# Editing an antibody against an Amycolatopsis DUF4440 protein

The surface this antibody Fv covers on its target, a DUF4440 domain-containing protein from Amycolatopsis, runs from a helix across several strands, mixing hydrophobic patches with charged side chains. All structures and binding effects here were computed, not measured.

Target: MLRPSAGANFEGVETFEELLTRWRDAEARGDARAWEPLLAADFRGDGPAGRVLGKADWPGRAPSGAFRWTILRVTPSVGVATGHRDGAGCTVVAARRAGRWQIVNVQRGS

Starting Fv: VH: EVKLEESGGGLVQPGGSMKLSCAASGFTFSFILTDWVRQSPEKGLEWVAEIIQFNFVQATNYAESVKGRFTISRDDSRSVVYLQMNNLKPEDTGIYYCTGILFQYWGQGTTLTVSS VL: DIVLTQSPASLAVSLGQRATISCRASESLDRDWYSGVNWFQQKAGQPPKFLIYAASNLHSGVPARFSGSGSGTDFSLIIHPVEEDDTAVYFCQQINFGPVTFGGGTKLEIK

The two are predicted to dock like this:
């Protein structure tokens, strides 16, 4: 069976783990066009100086590729990972909607 | 500092109901994921339920032994998680712990005793 | 559900010696990004305390005399050298697949 091409007009990420891998690789390249589709339309993330940013404003941060996840929990519809991004504590929440995984939240951790 | 505090335990007859609360404070980020874990001498540590909630994203999951009897919920405005327990059985007796952020933070526990 | 079987159920170890606690999973716990069991210590009258995540990684503030190893279905917690403060029950846990499950616990006593 052909991989994701079964929905030729569909570019969904099939697992939370694949989502995290694609996000790391896109940020390591500094490629906002690669990571932007990985963010959900209702995405919210912690930005500089504690500002909460929506999807449209997320590229205003310096790109990052230094990801290390220490603990990860995945259910059929929601995934949570904690660890470090750019050396700072980070928690990521993703959701599976209509068969695809997208990041809905990025929080800075302690 | 991060704190989790359980309350609402006590003595209840079989078939009865009880509601536990878990109040969270001291997080530097949103309190997204909470689990209930219970402990008894006979069964040790037993995962009971979890709620993951952020904005419109919510997932709840239950141990098979409590499905249909227990309901986990969260008050979005107060950082409090509830465990509504119905049709209680003696085997539900134990210490109930609230735990957060993938089991890294635990409360001190509240004791439920289901006995005639 | 993944069953975690700990052995032994209890052990007594002389001060300064090595304690080894085993945890066996009914299915492989290998997974992208996160594999293996977590380990917890529980002293009498206290909640569990997080020790080790993902088989071998010490949680912040945990002494280096604790270590973990293993992959697939077989995992170990090693305490060396054992100190009096280590009297506790130790639990393994998996959060990798399906419902969260715990091992039955191993009671460690210092002779």
């Amino acid at each position: 069976m052909l991989r994701p091409s079964a929905g030729a007009n569909f570019e969904g990420v099939e697992t939370f783990e694949e989502l995290l891998t694609r996000w790391r690789d896109a940020e390591a390249r500094g490629d906002a066009r690669a990571w932007e589709p990985l963010l959900a339309a209702d995405f919210r993330g912690d930005g500089p100086a504690g500002r909460v940013l929506g999807k449209a404003d997320w590229p205003g941060r310096a790109p990052s590729g230094a990801f290390r996840w220490t603990i990860l929990r995945v259910t059929p519809s929601v995934g949570v990972a904690t660890g470090h991004r750019d050396g700072a504590g980070c928690t990521v929440v993703a959701a599976r909607r209509a068969g695809r995984w997208q990041i809905v939240n990025v929080q800075r951790g302690s | 500092e991060v704190k989790l505090e359980e309350s609402g335990g006590g003595l209840v007859q079989p078939g009865g109901s009880m509601k536990l609360s878990c109040a969270a404070s001291g997080f530097t980020f949103s309190f997204i994921l909470t689990d209930w874990v219970r402990q008894s001498p006979e069964k040790g540590l037993e995962w009971v339920a979890e709620i993951i909630q952020f904005n419109f994203v919510q997932a709840t999951n239950y141990a098979e032994s409590v499905k249909g009897r227990f309901t986990i919920s969260r008050d979005d405005s107060r950082s409090v998680v509830y465990l509504q327990m119905n049709n209680l059985k003696p085997e539900d007796t134990g210490i109930y712990y609230c735990t957060g952020i993938l089991f890294q933070y635990w409360g001190q526990g509240t004791t439920l005793t289901v006995s005639s | 559900d993944i069953v975690l079987t700990q052995s032994p159920a209890s052990l007594a170890v002389s001060l300064g010696q090595r304690a080894t606690i085993s945890c066996r999973a009914s299915e492989s716990l290998d997974r992208d990004w996160y594999s293996g069991v977590n380990w917890f210590q529980q002293k009498a009258g206290q909640p569990p305390k997080f020790l080790i995540y993902a088989a071998s990684n010490l949680h912040s503030g945990v002494p280096a005399r604790f270590s973990g190893s293993g992959s697939g279905t077989d995992f170990s917690l090693i305490i060396h050298p054992v100190e009096e403060d280590d009297t506790a029950v130790y639990f393994c846990q998996q959060i990798n697949f399906g419902p969260v499950t715990f091992g039955g616990g191993t009671k460690l006593e210092i002779k």

Binder residues carry HC (heavy chain) or LC (light chain) and are numbered sequentially along each chain; unprefixed residues are the target's. Each candidate was compared with the reference, the best design so far, initially the starting Fv.

## HC I32L + HC Q104L

This candidate was predicted to bind worse. HC I32 had rested against V93 and Q107, whereas leucine made no lasting contact, suggesting that branching matters here. HC L104 settled against I71, but neighboring loops lost contacts with G109 and V78.

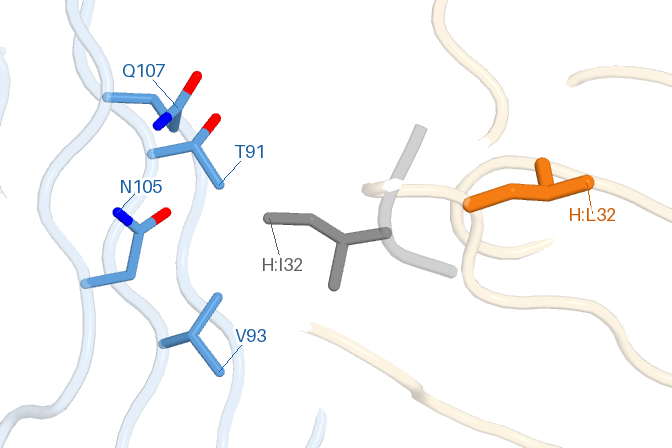
HC I32L near V93 and Q107, with the old side chain gray, the new one orange and target residues blue. These views use one predicted model apiece and draw its polar contacts as dashes; only those that persist from model to model count as bonds in the text.

## HC F54Y + LC R31Q

Computed binding fell sharply, and the Fv could not be placed reliably. HC F54 had lain against V104 and N105, while LC R31 formed a salt bridge with E17. Glutamine lacks that charge, but neither edit could be singled out.

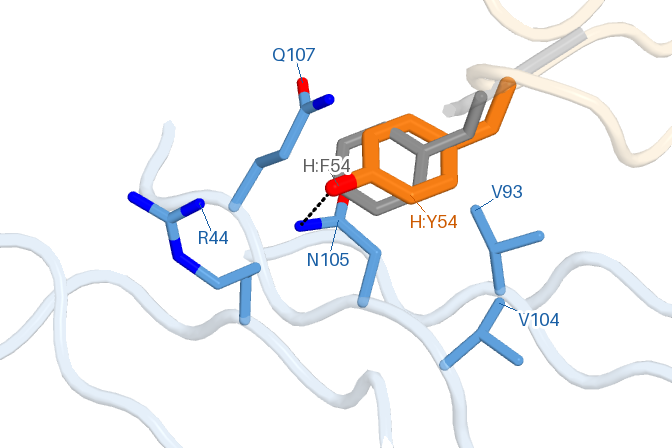
HC F54Y beside V93, V104 and N105.

## LC R31H + LC I95E

The calculation strongly disfavored this pair and gave no dependable complex. Histidine probably weakened the pairing with E17, and glutamate put a charge where LC I95 had met hydrophobic I71.

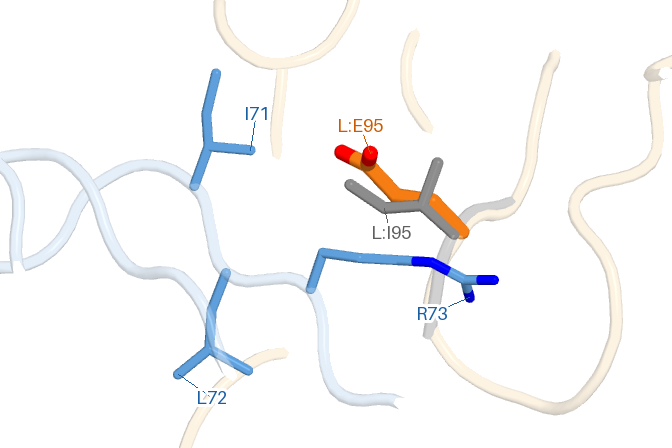
LC I95E near I71 and R73, overlaid on the reference pose.

## HC E50Y + LC G98Y

These tyrosines were expected to hurt binding. HC E50 gave up its salt bridge with R73, and its replacement leaned on T75. LC Y98 hydrogen-bonded to R73, as the glycine backbone had. HC D35 gained a bridge to R73, but LC R31 lost its own to E17.

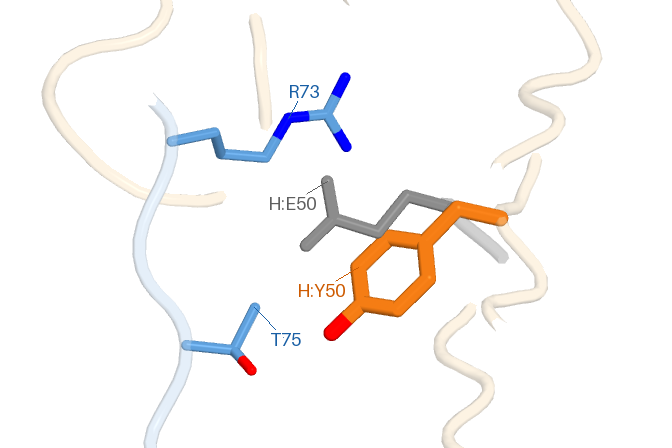
HC E50Y beside R73 and T75.

## HC F54Y + HC L102S

This candidate was a better predicted binder and became the reference. HC Y54 kept the phenylalanine's contacts, reached V93 and added a hydrogen bond to N105. HC S102 traded leucine's nonpolar contacts for hydrogen bonds to R73 and the L72 backbone. HC D35 and HC F103 also engaged R73, perhaps because serine left more room.

HC F54Y had fared very differently alongside LC R31Q, so it cannot be credited alone.

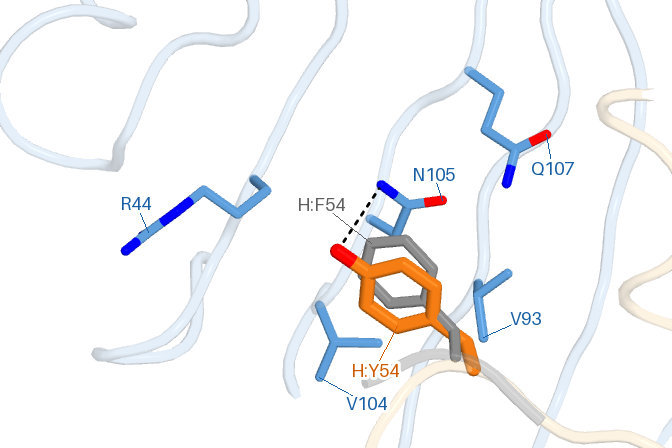
HC F54Y with V93, V104 and N105.

## HC L33K + LC D32G

Computed binding went down. HC K33 touched R73 as leucine had, but brought like charges together, which may explain why HC D35, HC S102 and HC F103 lost interactions with that arginine. LC G32 no longer reached E17.

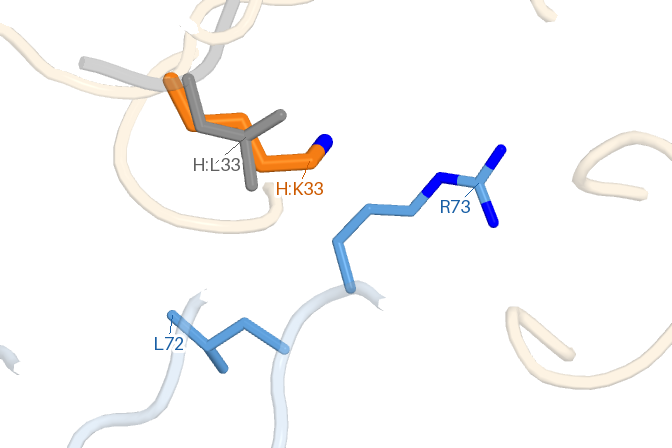
HC L33K next to L72 and R73.

## HC F29Y + HC Q58W

The Fv was predicted to bind much worse. HC Y29 stayed against Q107 but exchanged a backbone hydrogen bond there for a hydrogen bond to D46. HC W58, like the glutamine, only grazed S77 and V78. These modest changes do not explain so large a drop.

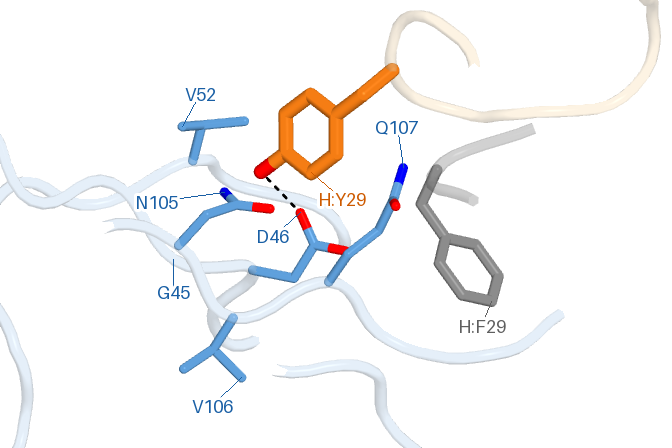
HC F29Y near D46 and Q107, with the old binder overlaid on the new pose.

## HC I52D + HC F103L

This was a far poorer predicted binder, with no trustworthy placement. HC I52 had sat against R73, V78 and V80, and covering those valines with a charge is probably costly. Leucine also removed the HC F103 ring from beside R73.

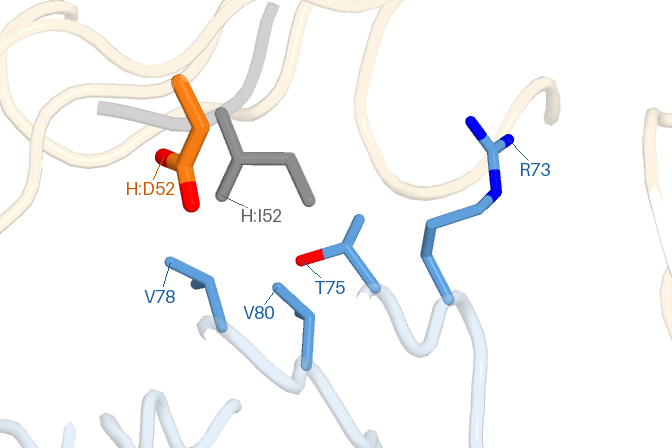
HC I52D near R73, V78 and V80, overlaid on the reference pose.

## LC R31N + LC W33F

The calculation disfavored these edits. LC N31 lost the bridge to E17. LC W33 had spanned helix and strand, hydrogen-bonding to T21 and the backbones of E17 and I71. The smaller phenylalanine, which lacks a ring NH, kept none of those bonds and no longer reached R24, F67 or W69.

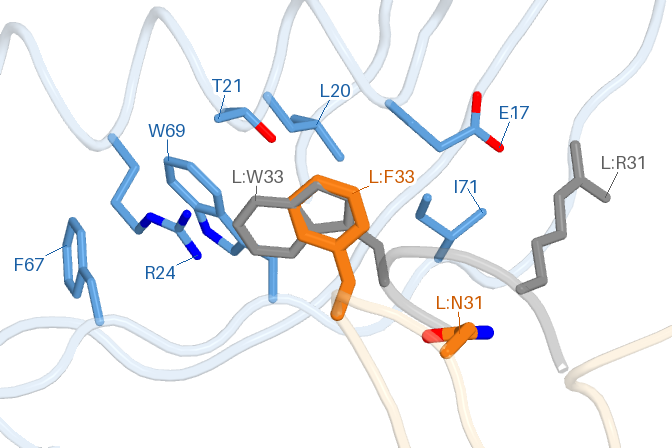
LC W33F and LC R31N near E17, L20, T21 and W69.

## HC Y54K + HC A59G

Predicted binding declined, and the Fv shifted. HC K54 hydrogen-bonded to Q107 instead of N105 and lost V104, which a broad ring may cover better. Without alanine's methyl group, HC G59 only brushed T75 and V78.

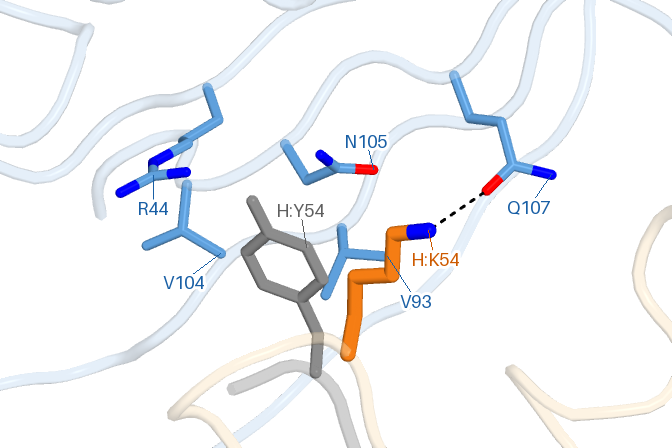
HC Y54K near V104, N105 and Q107.

## HC F29G + LC R31Q

Computed binding was essentially unchanged, so the reference stayed. HC G29 largely withdrew from Q107, and LC Q31 lost the bridge to E17. Neither contact appeared essential here, although LC R31Q had earlier been part of a steep predicted drop.

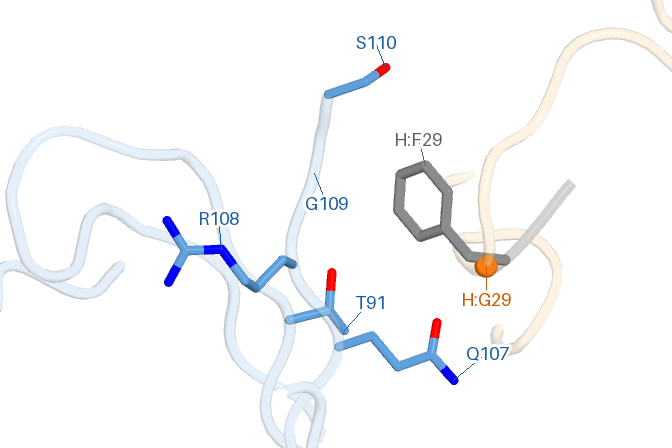
HC F29G near Q107 and G109.

## HC I52K + HC S102R

This pair was expected to hurt binding badly, and no reliable complex emerged. Both edits put positive charge near R73. Lysine also replaced a hydrophobic partner for V78 and V80, while arginine may have crowded the space where serine had hydrogen-bonded.

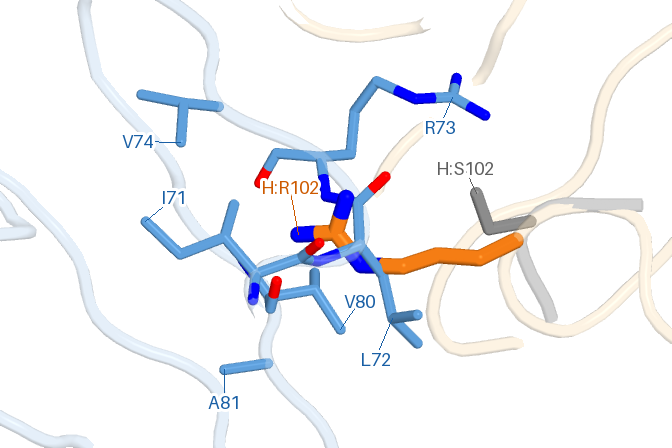
HC S102R near L72 and R73, overlaid on the reference pose.

## HC F29R + HC L33I

The calculation favored this candidate, which became the reference. HC R29 left Q107 for a salt bridge with D46, a charge pairing unavailable to phenylalanine or tyrosine. HC I33 kept the contact with R73 and added V80, which HC I52 relinquished. Either edit could account for the gain.

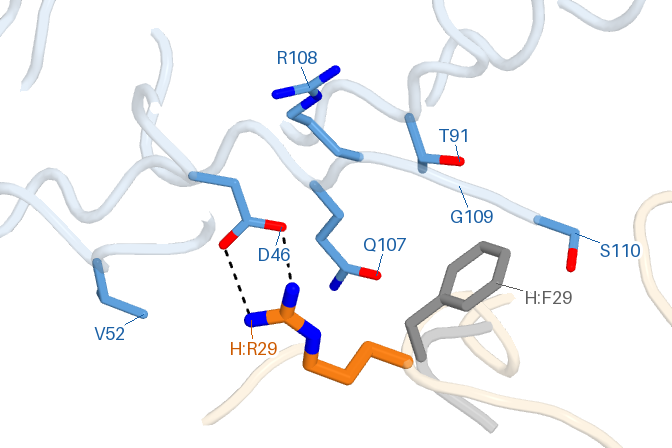
HC F29R near D46 and Q107.

## HC A59L + LC I95D

Computed binding dropped steeply, and the Fv moved. HC L59 kept V78 but lost T75, perhaps being too bulky for alanine's place. LC D95 lost isoleucine's contact with R73 despite its complementary charge. HC Y54 also lost its hydrogen bond to N105.

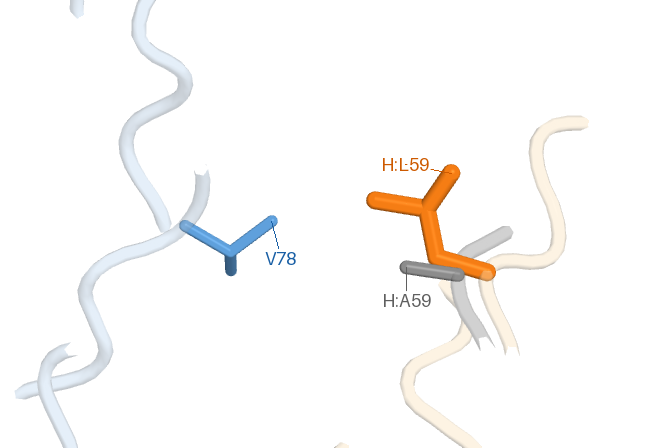
HC A59L beside V78, with the old binder overlaid on the new pose.

## HC I52K + LC D30N

This candidate was predicted to bind far worse and could not be positioned convincingly. LC D30 had made no persistent contact, so suspicion falls on the lysine, which replaced isoleucine against V78. Every charged replacement at HC 52 had now accompanied a large predicted loss, though none was tried alone.

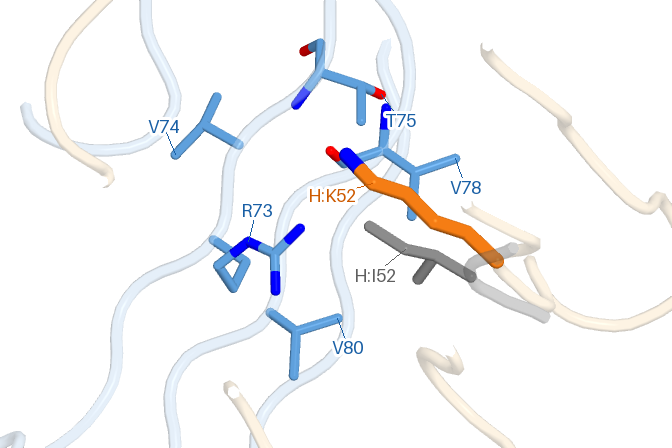
HC I52K near R73, V78 and V80, overlaid on the reference pose.

## HC F103Q + LC F97T

The result was a poorer predicted binder. HC Q103 hydrogen-bonded to R73 where the aromatic ring had rested against it. Neither residue at LC 97 held onto the target, but nearby LC R31 and LC D32 lost E17, and LC Y34 lost I71.

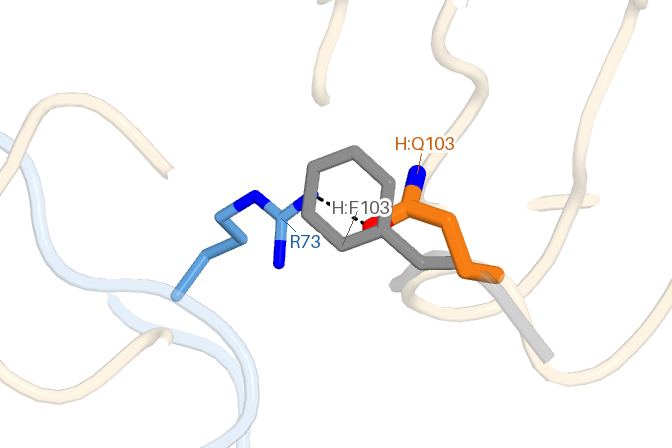
HC F103Q beside R73.

## What the predictions favor on this target

The best design carried HC F29R + HC L33I + HC F54Y + HC L102S. It was predicted to bind better than the start, with moderate confidence in the modelled interface.

Final Fv: VH: EVKLEESGGGLVQPGGSMKLSCAASGFTRSFIITDWVRQSPEKGLEWVAEIIQYNFVQATNYAESVKGRFTISRDDSRSVVYLQMNNLKPEDTGIYYCTGISFQYWGQGTTLTVSS VL: DIVLTQSPASLAVSLGQRATISCRASESLDRDWYSGVNWFQQKAGQPPKFLIYAASNLHSGVPARFSGSGSGTDFSLIIHPVEEDDTAVYFCQQINFGPVTFGGGTKLEIK

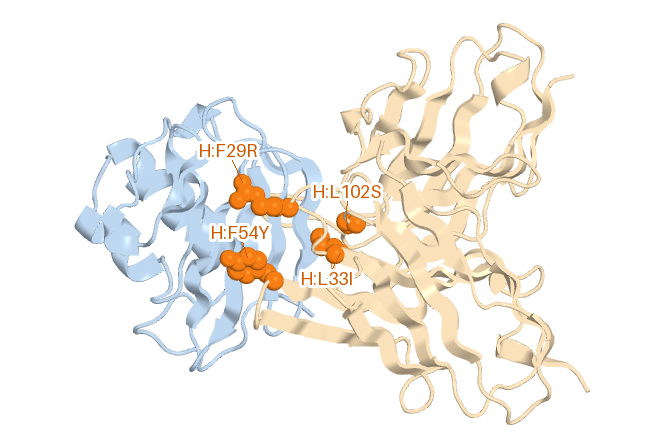
The final complex, with the target pale blue, the binder pale orange and the changed side chains as orange spheres.

Because edits came in pairs, individual preferences remain inferences. The predictions center on R73, favoring acids at HC 35 and HC 50, a small hydrogen-bonding residue at HC 102 and an aromatic ring at HC 103.

On the strands, they favor compact hydrophobic residues against V78, V80 and V93: isoleucine at HC 32, HC 33 and HC 52, with alanine at HC 59. Tyrosine at HC 54 suits V104 and N105, and arginine at HC 29 can pair with D46. On the helix, they favor tryptophan at LC 33, while the bridge from LC R31 to E17 seems dispensable in some settings.

The calculations argue against positive charge beside R73, either charge at HC 52, acids at LC 95, and shrinking the rings at LC 33 or HC 103.